# Computational Notebook: A Minibinder Against a Rieske Domain-Containing Protein

## The target and the starting design

The target is a Rieske domain-containing protein; the sequence shown may be only one of its domains. Proteins of this family typically hold an iron-sulfur cluster.

Target sequence: MSGRYRLTSVETVENEGTWLFTVRDERDEDVEVLLVPCEDDEGGAVEAWVNSCTHEAQPLYREGVGAAVREGAVVCPKHGSMFDTCSGYCDNGPAAETTLPSVEISVEDGQVYLTDGDVRFLRAGPSEDDDDDDGPSSTSHLRL

The binder is a 64-residue minibinder, and it is the first baseline.

Starting design: RRRRYPRISREEIREFFEENPEEYREFYEWLREQFPDYSEEELEEMLFYIFERLLRRRLRRARR

In silico complex, binder last:
Amino acid sequence: MSGRYRLTSVETVENEGTWLFTVRDERDEDVEVLLVPCEDDEGGAVEAWVNSCTHEAQPLYREGVGAAVREGAVVCPKHGSMFDTCSGYCDNGPAAETTLPSVEISVEDGQVYLTDGDVRFLRAGPSEDDDDDDGPSSTSHLRL
Amino acid sequence: RRRRYPRISREEIREFFEENPEEYREFYEWLREQFPDYSEEELEEMLFYIFERLLRRRLRRARR
């Protein structure tokens, strides 16, 4: 299990507010993951949450804009359910009483590493649902 | 499931808006900055759920 991959720095995540990357899971499906800063008293300085609201699979991170974060929570753009950045838990709106799925990361010397043995790093940035000929099944990759 | 937070009706949330107009304006302005292409109806729907969370957390603290 030596397959750790350096994603970015803690400083970058803090400066940008959120940071998106894409992995491929054990089912060979692409999964977008969002790094967010976590205020310090629960755990690591950065947490990793699947970029999908638990209510309707709505992306939390909007391309070109980023994710809306307020008062320690990521705001789902569909109905305003708020997911705590440190725990992933939502206590309001349609996604209340759910928790975002995550992937394993570690923080060392100000750097954030992907350490989850069940996924494989593909790229920084969003999943590429493209129009070339592998395409028709790609929409299922956005459902987690 | 657990009653960590009271369940809150839409009417209670609306009353909280009316009693806290400065907070309403602050969250509305913030949402408009985050979602400039959203209609007022879309922003108001989001505000109801955001205020549900805010009120829930205040009720927890006010149990002191």

Structures and binding outcomes alike are computed by a model; nothing here is measured.

In the modelled complex, helix 2, helix 3 and the loop between them cover one face of the target. From helix 2, the binder's W30 lies against the target's A68, V69, R70 and V75, with F27 on R70 and Q34 on A68. In the loop, F35 contacts the target's R62, A68 and P77, while Y38 touches P77 and hydrogen-bonds to its backbone. Helix 3 brings M46 to P77, H79 and G80, I50 to M82, and Y49 to H79, G93 and P94. Further along it, E52, R53, R56 and R57 meet the target's M82 and the acidic turn around D91, N92 and G93.

## Trial 1: R2P

The substitution replaces a charged arginine with a rigid, uncharged proline in the binder's N-terminal loop. R2 has no steady contact with the target.

Predicted affinity is essentially unchanged, and the baseline stays as it is. P2 makes no steady contact either, which probably explains the small effect.

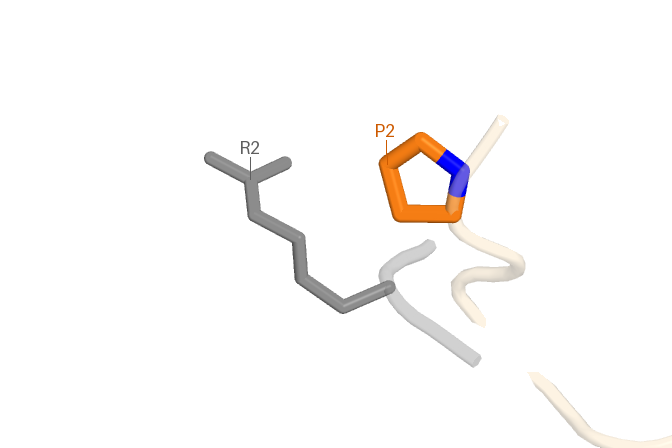
Close-up of R2P, with the old side chain in gray and the new one in orange; no target residue, which would be blue, is close enough to be drawn. Each close-up shows one of several predicted models, with close polar atoms joined by dashes; only those that persist from model to model count as bonds in the text.

## Trial 2: E52R/R57N

Both substitutions fall on helix 3. In the baseline, E52 lies on the target's N92 and its side chain hydrogen-bonds to the backbone of G93. R57 forms a salt bridge with the target's D91. The pair puts a positive charge at 52 and removes one at 57.

The double variant is predicted to bind worse and is not carried forward. The model does not settle on a reliable pose, so new contacts cannot be read. Losing the charge pairing between R57 and D91 may contribute, but the two substitutions are not separated here.

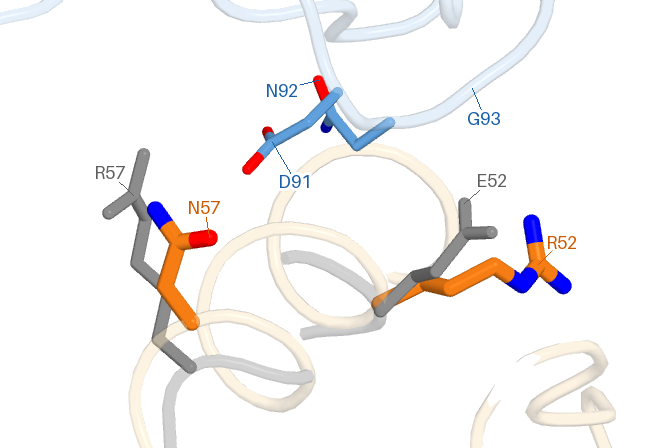
Close-up of E52R/R57N, laid onto the earlier design's pose, with the target's D91, N92 and G93.

## Trial 3: R1G

This substitution swaps the binder's first residue, a charged arginine in the N-terminal loop, for glycine, which has no side chain. R1 has no steady contact with the target.

The variant is expected to bind about as well as the baseline, which is kept. G1 is also free of steady contacts, so the side chain at this end seems to matter little.

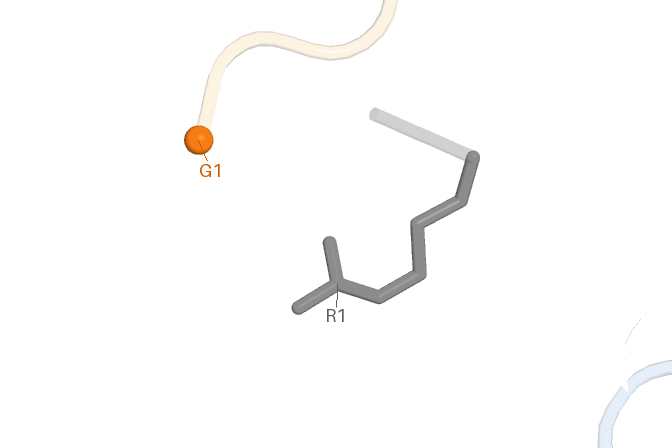
Close-up of R1G, with the old binder laid onto the new pose; no target residue is close enough to be drawn.

## Trial 4: Y38V/E52D

Y38, in the loop before helix 3, touches the target's P77 and hydrogen-bonds to its backbone through the side chain. E52 contacts N92 and hydrogen-bonds to the backbone of G93. Valine is smaller than tyrosine and has no hydroxyl; aspartate keeps glutamate's charge on a shorter side chain.

This design is expected to be a weaker binder, so the baseline stands. V38 keeps only a marginal contact with P77, and D52 only a marginal one with N92. F35 gains contact with the target's V75, and R53 with D91. The likely cause is that both new side chains are too small to keep the original hydrogen bonds, though the trial cannot say which loss matters more.

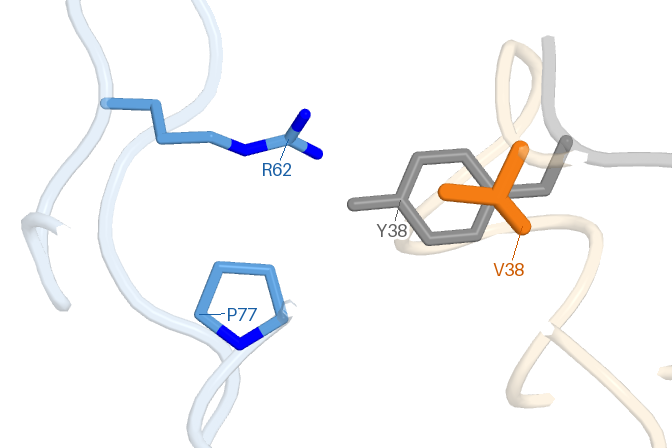
Close-up of Y38V, with the target's R62 and P77.

## Trial 5: R53L

On helix 3, R53 lies over the target's M82 and N92 and forms a salt bridge with D91. Leucine is nonpolar and cannot pair with that acid.

Predicted affinity falls, and the substitution is dropped. L53 still touches M82 but loses N92 and D91. The pose shifts: L54 now reaches R70 and M82, and R57 forms a salt bridge with the target's D84, while F27 loses R70 and W30 loses V69 and V75. A likely reason is that a purely nonpolar side chain satisfies M82 but leaves the acidic D91 without its partner.

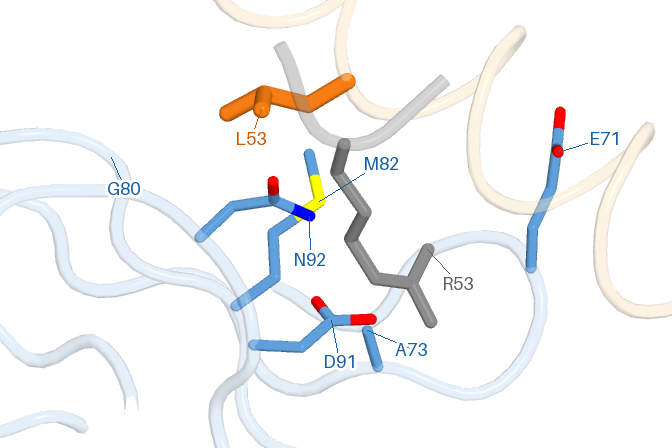
Close-up of R53L, with the target's E71, A73, G80, M82, D91 and N92.

## Trial 6: M46Y

M46 sits on helix 3 against the target's P77, H79 and G80. Tyrosine replaces its flexible, nonpolar side chain with a bulkier aromatic ring carrying a hydroxyl.

The variant is predicted to bind worse than the baseline, which remains in place. Y46 does gain hydrogen bonds to the backbone of P77, K78 and G80, and Y49 gains one to the backbone of H79. P36 and L54 also pick up contacts, with V65 and E71. But the pose shifts, W30 loses V69 and V75, and Y49 loses its own backbone's hydrogen bond to N92. The larger side chain probably costs more in displaced contacts than its new polar ones return.

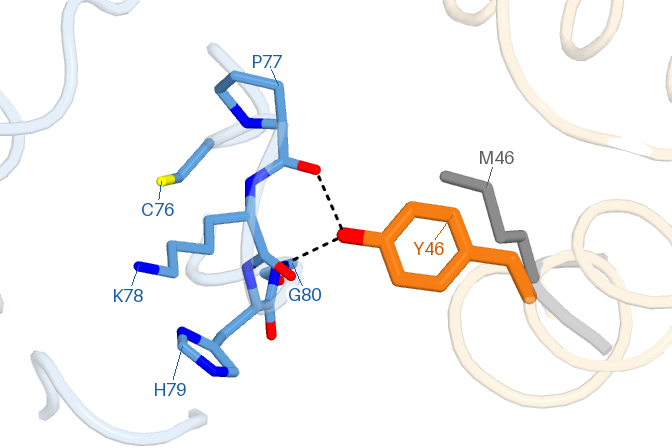
Close-up of M46Y, with the old binder laid onto the new pose and the target's C76, P77, K78, H79 and G80.

## Trial 7: R7H

R7 lies in the binder's N-terminal loop and makes no steady contact with the target. Histidine is smaller and less strongly basic.

The prediction barely moves, and the baseline is retained. H7 finds no steady contact. Elsewhere, the binder's E45 now touches the target's H79 and hydrogen-bonds to it, with no clear benefit; position 7 itself appears to lie outside the working interface.

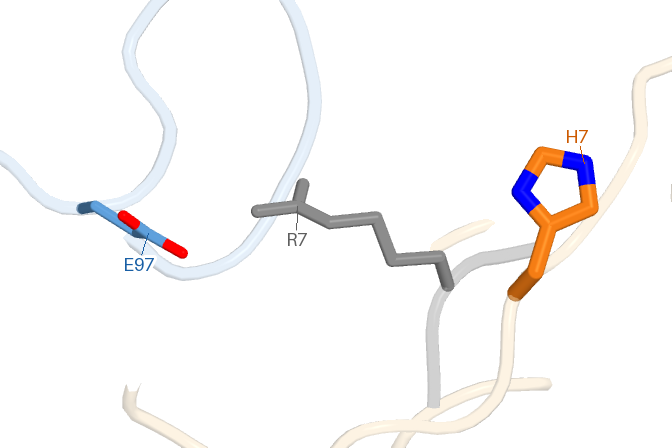
Close-up of R7H, with the target's E97.

## Trial 8: R56N

R56, on helix 3, hydrogen-bonds through its side chain to the backbone of the target's D91. Asparagine can also hydrogen-bond, but it is shorter and uncharged.

The substitution is expected to give a weaker binder, and it is not kept. N56 has no steady contact with the target, and the pose shifts. I50 gains V75 and L54 gains R70 and E71, while F27 loses R70, F35 loses R62 and M46 loses P77. Asparagine is probably too short to replace arginine here.

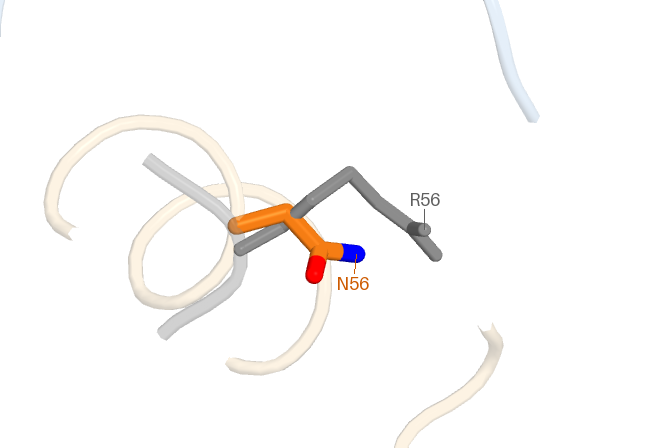
Close-up of R56N, with the old binder laid onto the new pose; no target residue is close enough to be drawn.

## Trial 9: R53H

Position 53 comes up again. R53 contacts the target's M82 and N92 and pairs with D91 through a salt bridge. Histidine is smaller than arginine, with an aromatic ring that can still hydrogen-bond.

Predicted affinity rises, and R53H joins the baseline. H53 touches M82, D91 and N92 and hydrogen-bonds to D91. Nearby, F27 gains contact with the target's E71, and R57 gains a salt bridge with it. Histidine plausibly suits the spot because it offers ring surface to M82 and a polar partner to D91, the part leucine lacks.

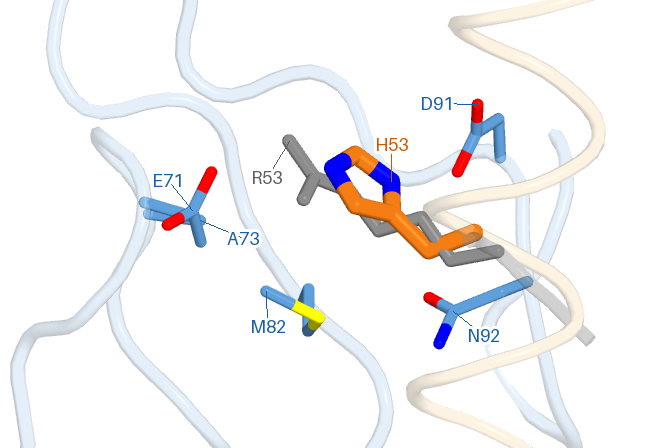
Close-up of R53H, with the target's E71, A73, M82, D91 and N92.

## Trial 10: F27W

With H53 in place, F27 on helix 2 lies against the target's R70 and E71. Tryptophan keeps the aromatic character and adds size.

The variant is predicted to bind better, so the baseline now carries R53H and F27W. W27 keeps R70 and E71 and extends to M82. Q34 gains a side-chain hydrogen bond to R62, though the binder's E23 now sits near E71, a pairing of like charges. The larger aromatic surface is the likely source of the gain.

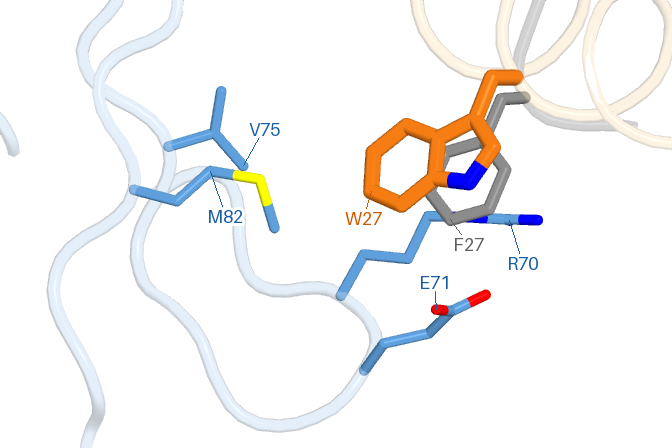
Close-up of F27W, with the target's R70, E71, V75 and M82.

## Trial 11: E52Q

E52 rests on the target's N92 and hydrogen-bonds to the backbone of G93. Glutamine is almost the same size but carries no charge.

Binding is predicted to stay level, and the baseline is left alone. Q52 repeats both contacts, while R56 loses its packing against D91. Similar size and retained hydrogen bonding probably explain why the charge is dispensable here.

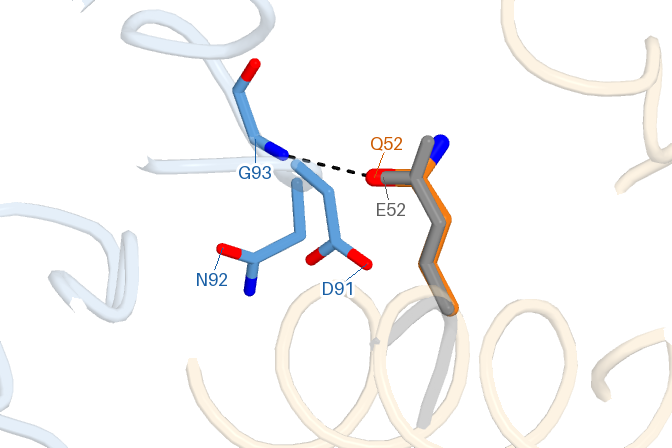
Close-up of E52Q, with the target's D91, N92 and G93.

## Trial 12: E45Y

E45, on helix 3, lies against the target's H79. Tyrosine trades its negative charge for a large aromatic ring.

No real change in affinity is predicted, so E45 stays. Y45 touches H79 as well, and the extra ring brings no further listed contact.

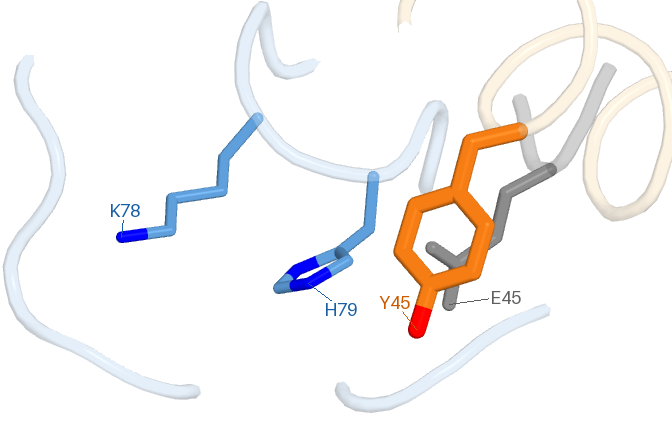
Close-up of E45Y, with the target's K78 and H79.

## Trial 13: E45V

The same position now receives valine, small and nonpolar, in place of the glutamate that touches the target's H79.

The predicted strength is again about that of the baseline, which does not change. V45 still meets H79, while H53 loses its packing against D91. With charged, aromatic and small nonpolar side chains all touching H79, this position seems tolerant.

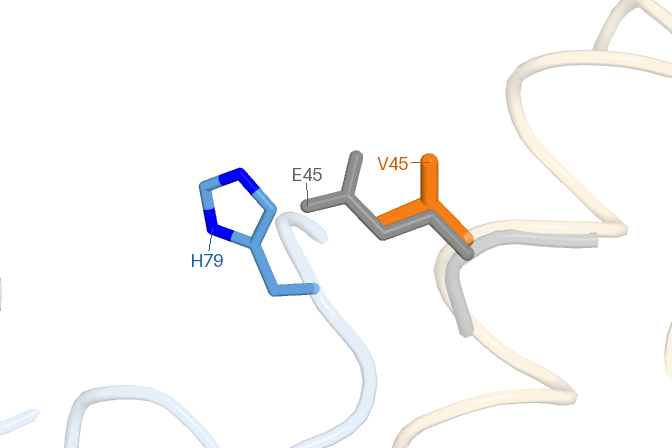
Close-up of E45V, with the target's H79.

## Trial 14: I50V

I50, on helix 3, contacts the target's M82. Valine has the same nonpolar character and is slightly smaller.

The two designs are expected to bind about equally well, and I50 is retained. V50 still contacts M82, which probably accounts for the even result.

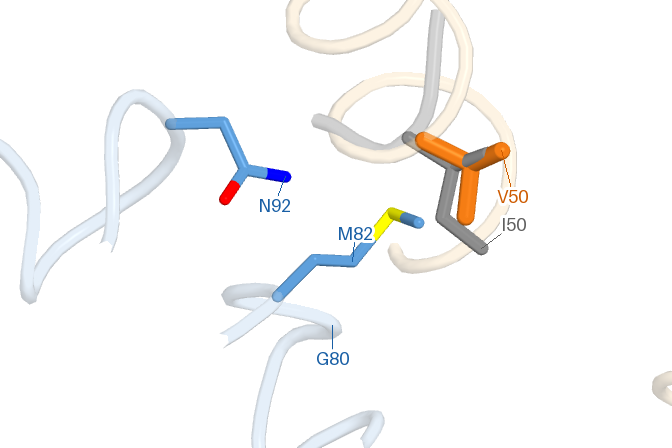
Close-up of I50V, with the target's G80, M82 and N92.

## Trial 15: Y5F/R64Q

These substitutions lie in loops near opposite ends of the binder. Neither Y5 nor R64 has a steady contact with the target. Phenylalanine removes tyrosine's hydroxyl; glutamine removes arginine's charge.

The pair is predicted to bind better, and the baseline now carries R53H, F27W, Y5F and R64Q. F5 contacts the target's A96 and E97, while Q64 still touches nothing steadily. H53 loses its packing against D91. The new aromatic contact may underlie the gain, but the trial does not isolate either substitution.

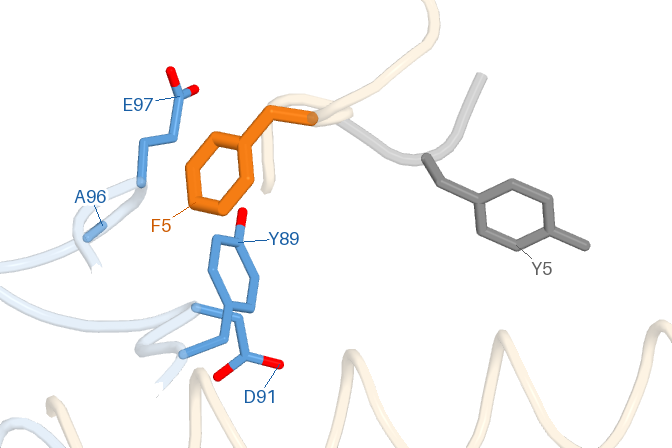
Close-up of Y5F, with the old binder laid onto the new pose and the target's Y89, D91, A96 and E97.

## Trial 16: Q34S/E52Q

Q34, on helix 2, hydrogen-bonds to the target's R62 through both its backbone and its side chain, and packs against A68. E52 contacts N92 and hydrogen-bonds to the backbone of G93. Serine is much shorter than glutamine; E52Q changes charge but hardly size.

The double variant is expected to be a weaker binder, and the baseline holds. S34 keeps only the backbone's hydrogen bond to R62, whereas Q52 preserves both of E52's contacts. Since E52Q alone was neutral against an earlier baseline, the shortened side chain at 34 is the likelier cause.

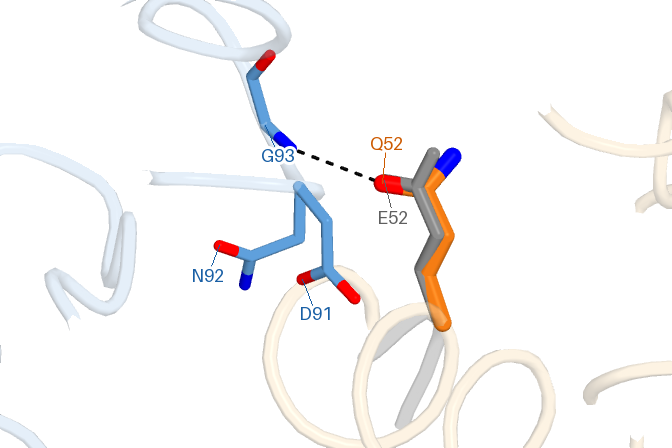
Close-up of E52Q, with the target's D91, N92 and G93.

## Trial 17: F5Y/H53R

Both positions return to their starting residues, while W27 and Q64 remain. F5 contacts the target's A96 and E97; H53 lies on M82 and N92 and hydrogen-bonds to D91.

Predicted affinity falls sharply, and neither reversal is kept. Yet Y5 still touches A96 and E97, and R53 still meets M82 and N92 while forming a salt bridge with D91. The listed loss is R57's salt bridge with E71. That may contribute, but the contacts do not fully explain so large a drop, nor divide it between the two positions.

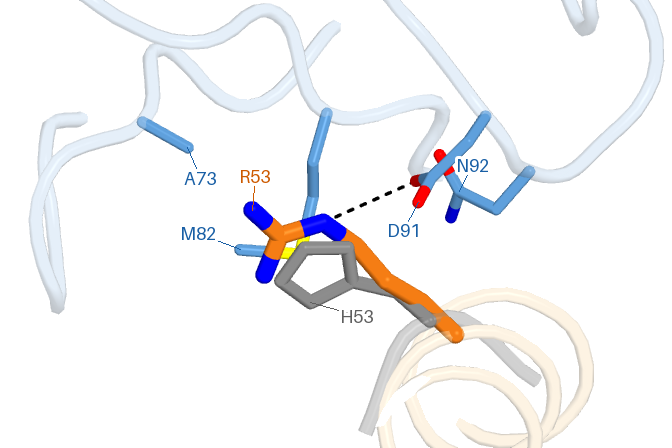
Close-up of H53R, with the target's A73, M82, D91 and N92.

## Trial 18: W30M

W30, on helix 2, covers the target's A68, V69, R70 and V75. Methionine is also nonpolar, but it is narrower and has no aromatic ring.

The variant is predicted to bind far worse, and W30 remains. M30 touches only R70. Q34 loses both hydrogen bonds to R62, although I50 gains contact with V75. Methionine probably offers too little surface to cover this nonpolar patch.

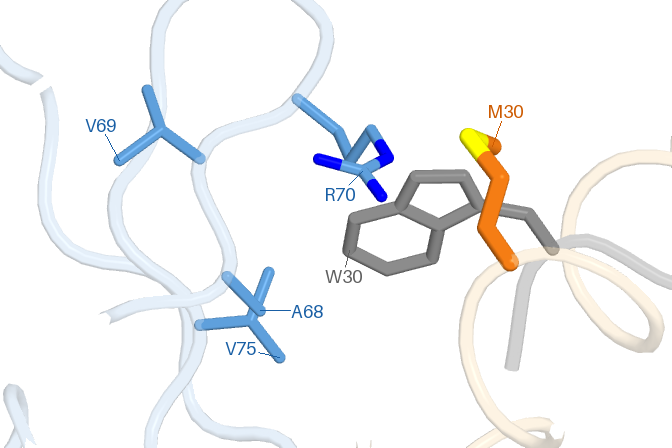
Close-up of W30M, with the target's A68, V69, R70 and V75.

## The overall best design

The best design is the baseline from trial 15, carrying Y5F, F27W, R53H and R64Q. It is predicted to bind far better than the starting design, and its modelled interface is confident.

Final design: RRRRFPRISREEIREFFEENPEEYREWYEWLREQFPDYSEEELEEMLFYIFEHLLRRRLRRARQ

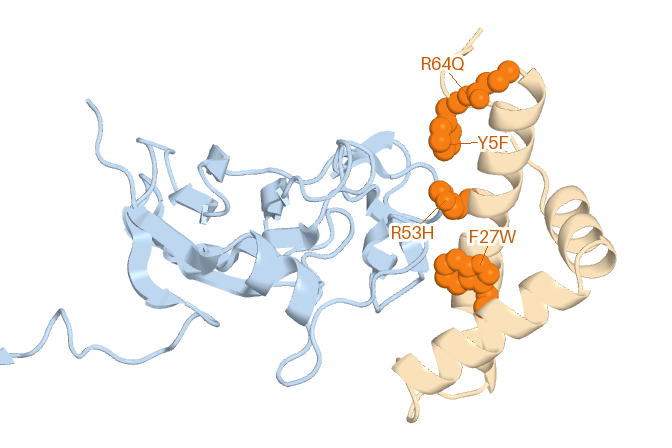
The whole final complex, with the target in pale blue, the binder in pale orange, and the side chains that differ from the start as orange spheres.

## What this target wants from a binder

The predictions favor broad aromatic side chains on helix 2. Tryptophan at 30 covers the target's A68, V69, R70 and V75, and methionine is a poor substitute. Tryptophan at 27 improves on phenylalanine by reaching M82 as well as R70 and E71. At 34, glutamine's length appears useful beside R62 and A68, though serine was tried only alongside E52Q.

Around P77, H79 and G80, the flexible, nonpolar M46 is favored over tyrosine. Y38 likely helps through its contact and hydrogen bond at P77, but its replacement by valine came with E52D. Position 50 needs a nonpolar side chain for M82, and isoleucine and valine serve about equally.

Near D91, the binder needs side chains that can pair with an acid. Histidine at 53 is favored over arginine, and leucine, which cannot pair, is disfavored. Arginine at 56 is preferred to the shorter asparagine. Arginine at 57 can form salt bridges with acidic residues, but its removal was tested only together with E52R. At 52, glutamate and glutamine look interchangeable; aspartate and arginine appeared only in weaker double variants.

Phenylalanine at 5 looks promising beside A96 and E97, though its effect was never separated from that of its companion substitutions. Positions 1, 2 and 7 tolerate the changes tried, as does 45, so they offer room for other design needs. What the predictions advise against is shortening side chains that hold the interface, leaving D91 unpaired, or adding bulk that shifts the whole pose.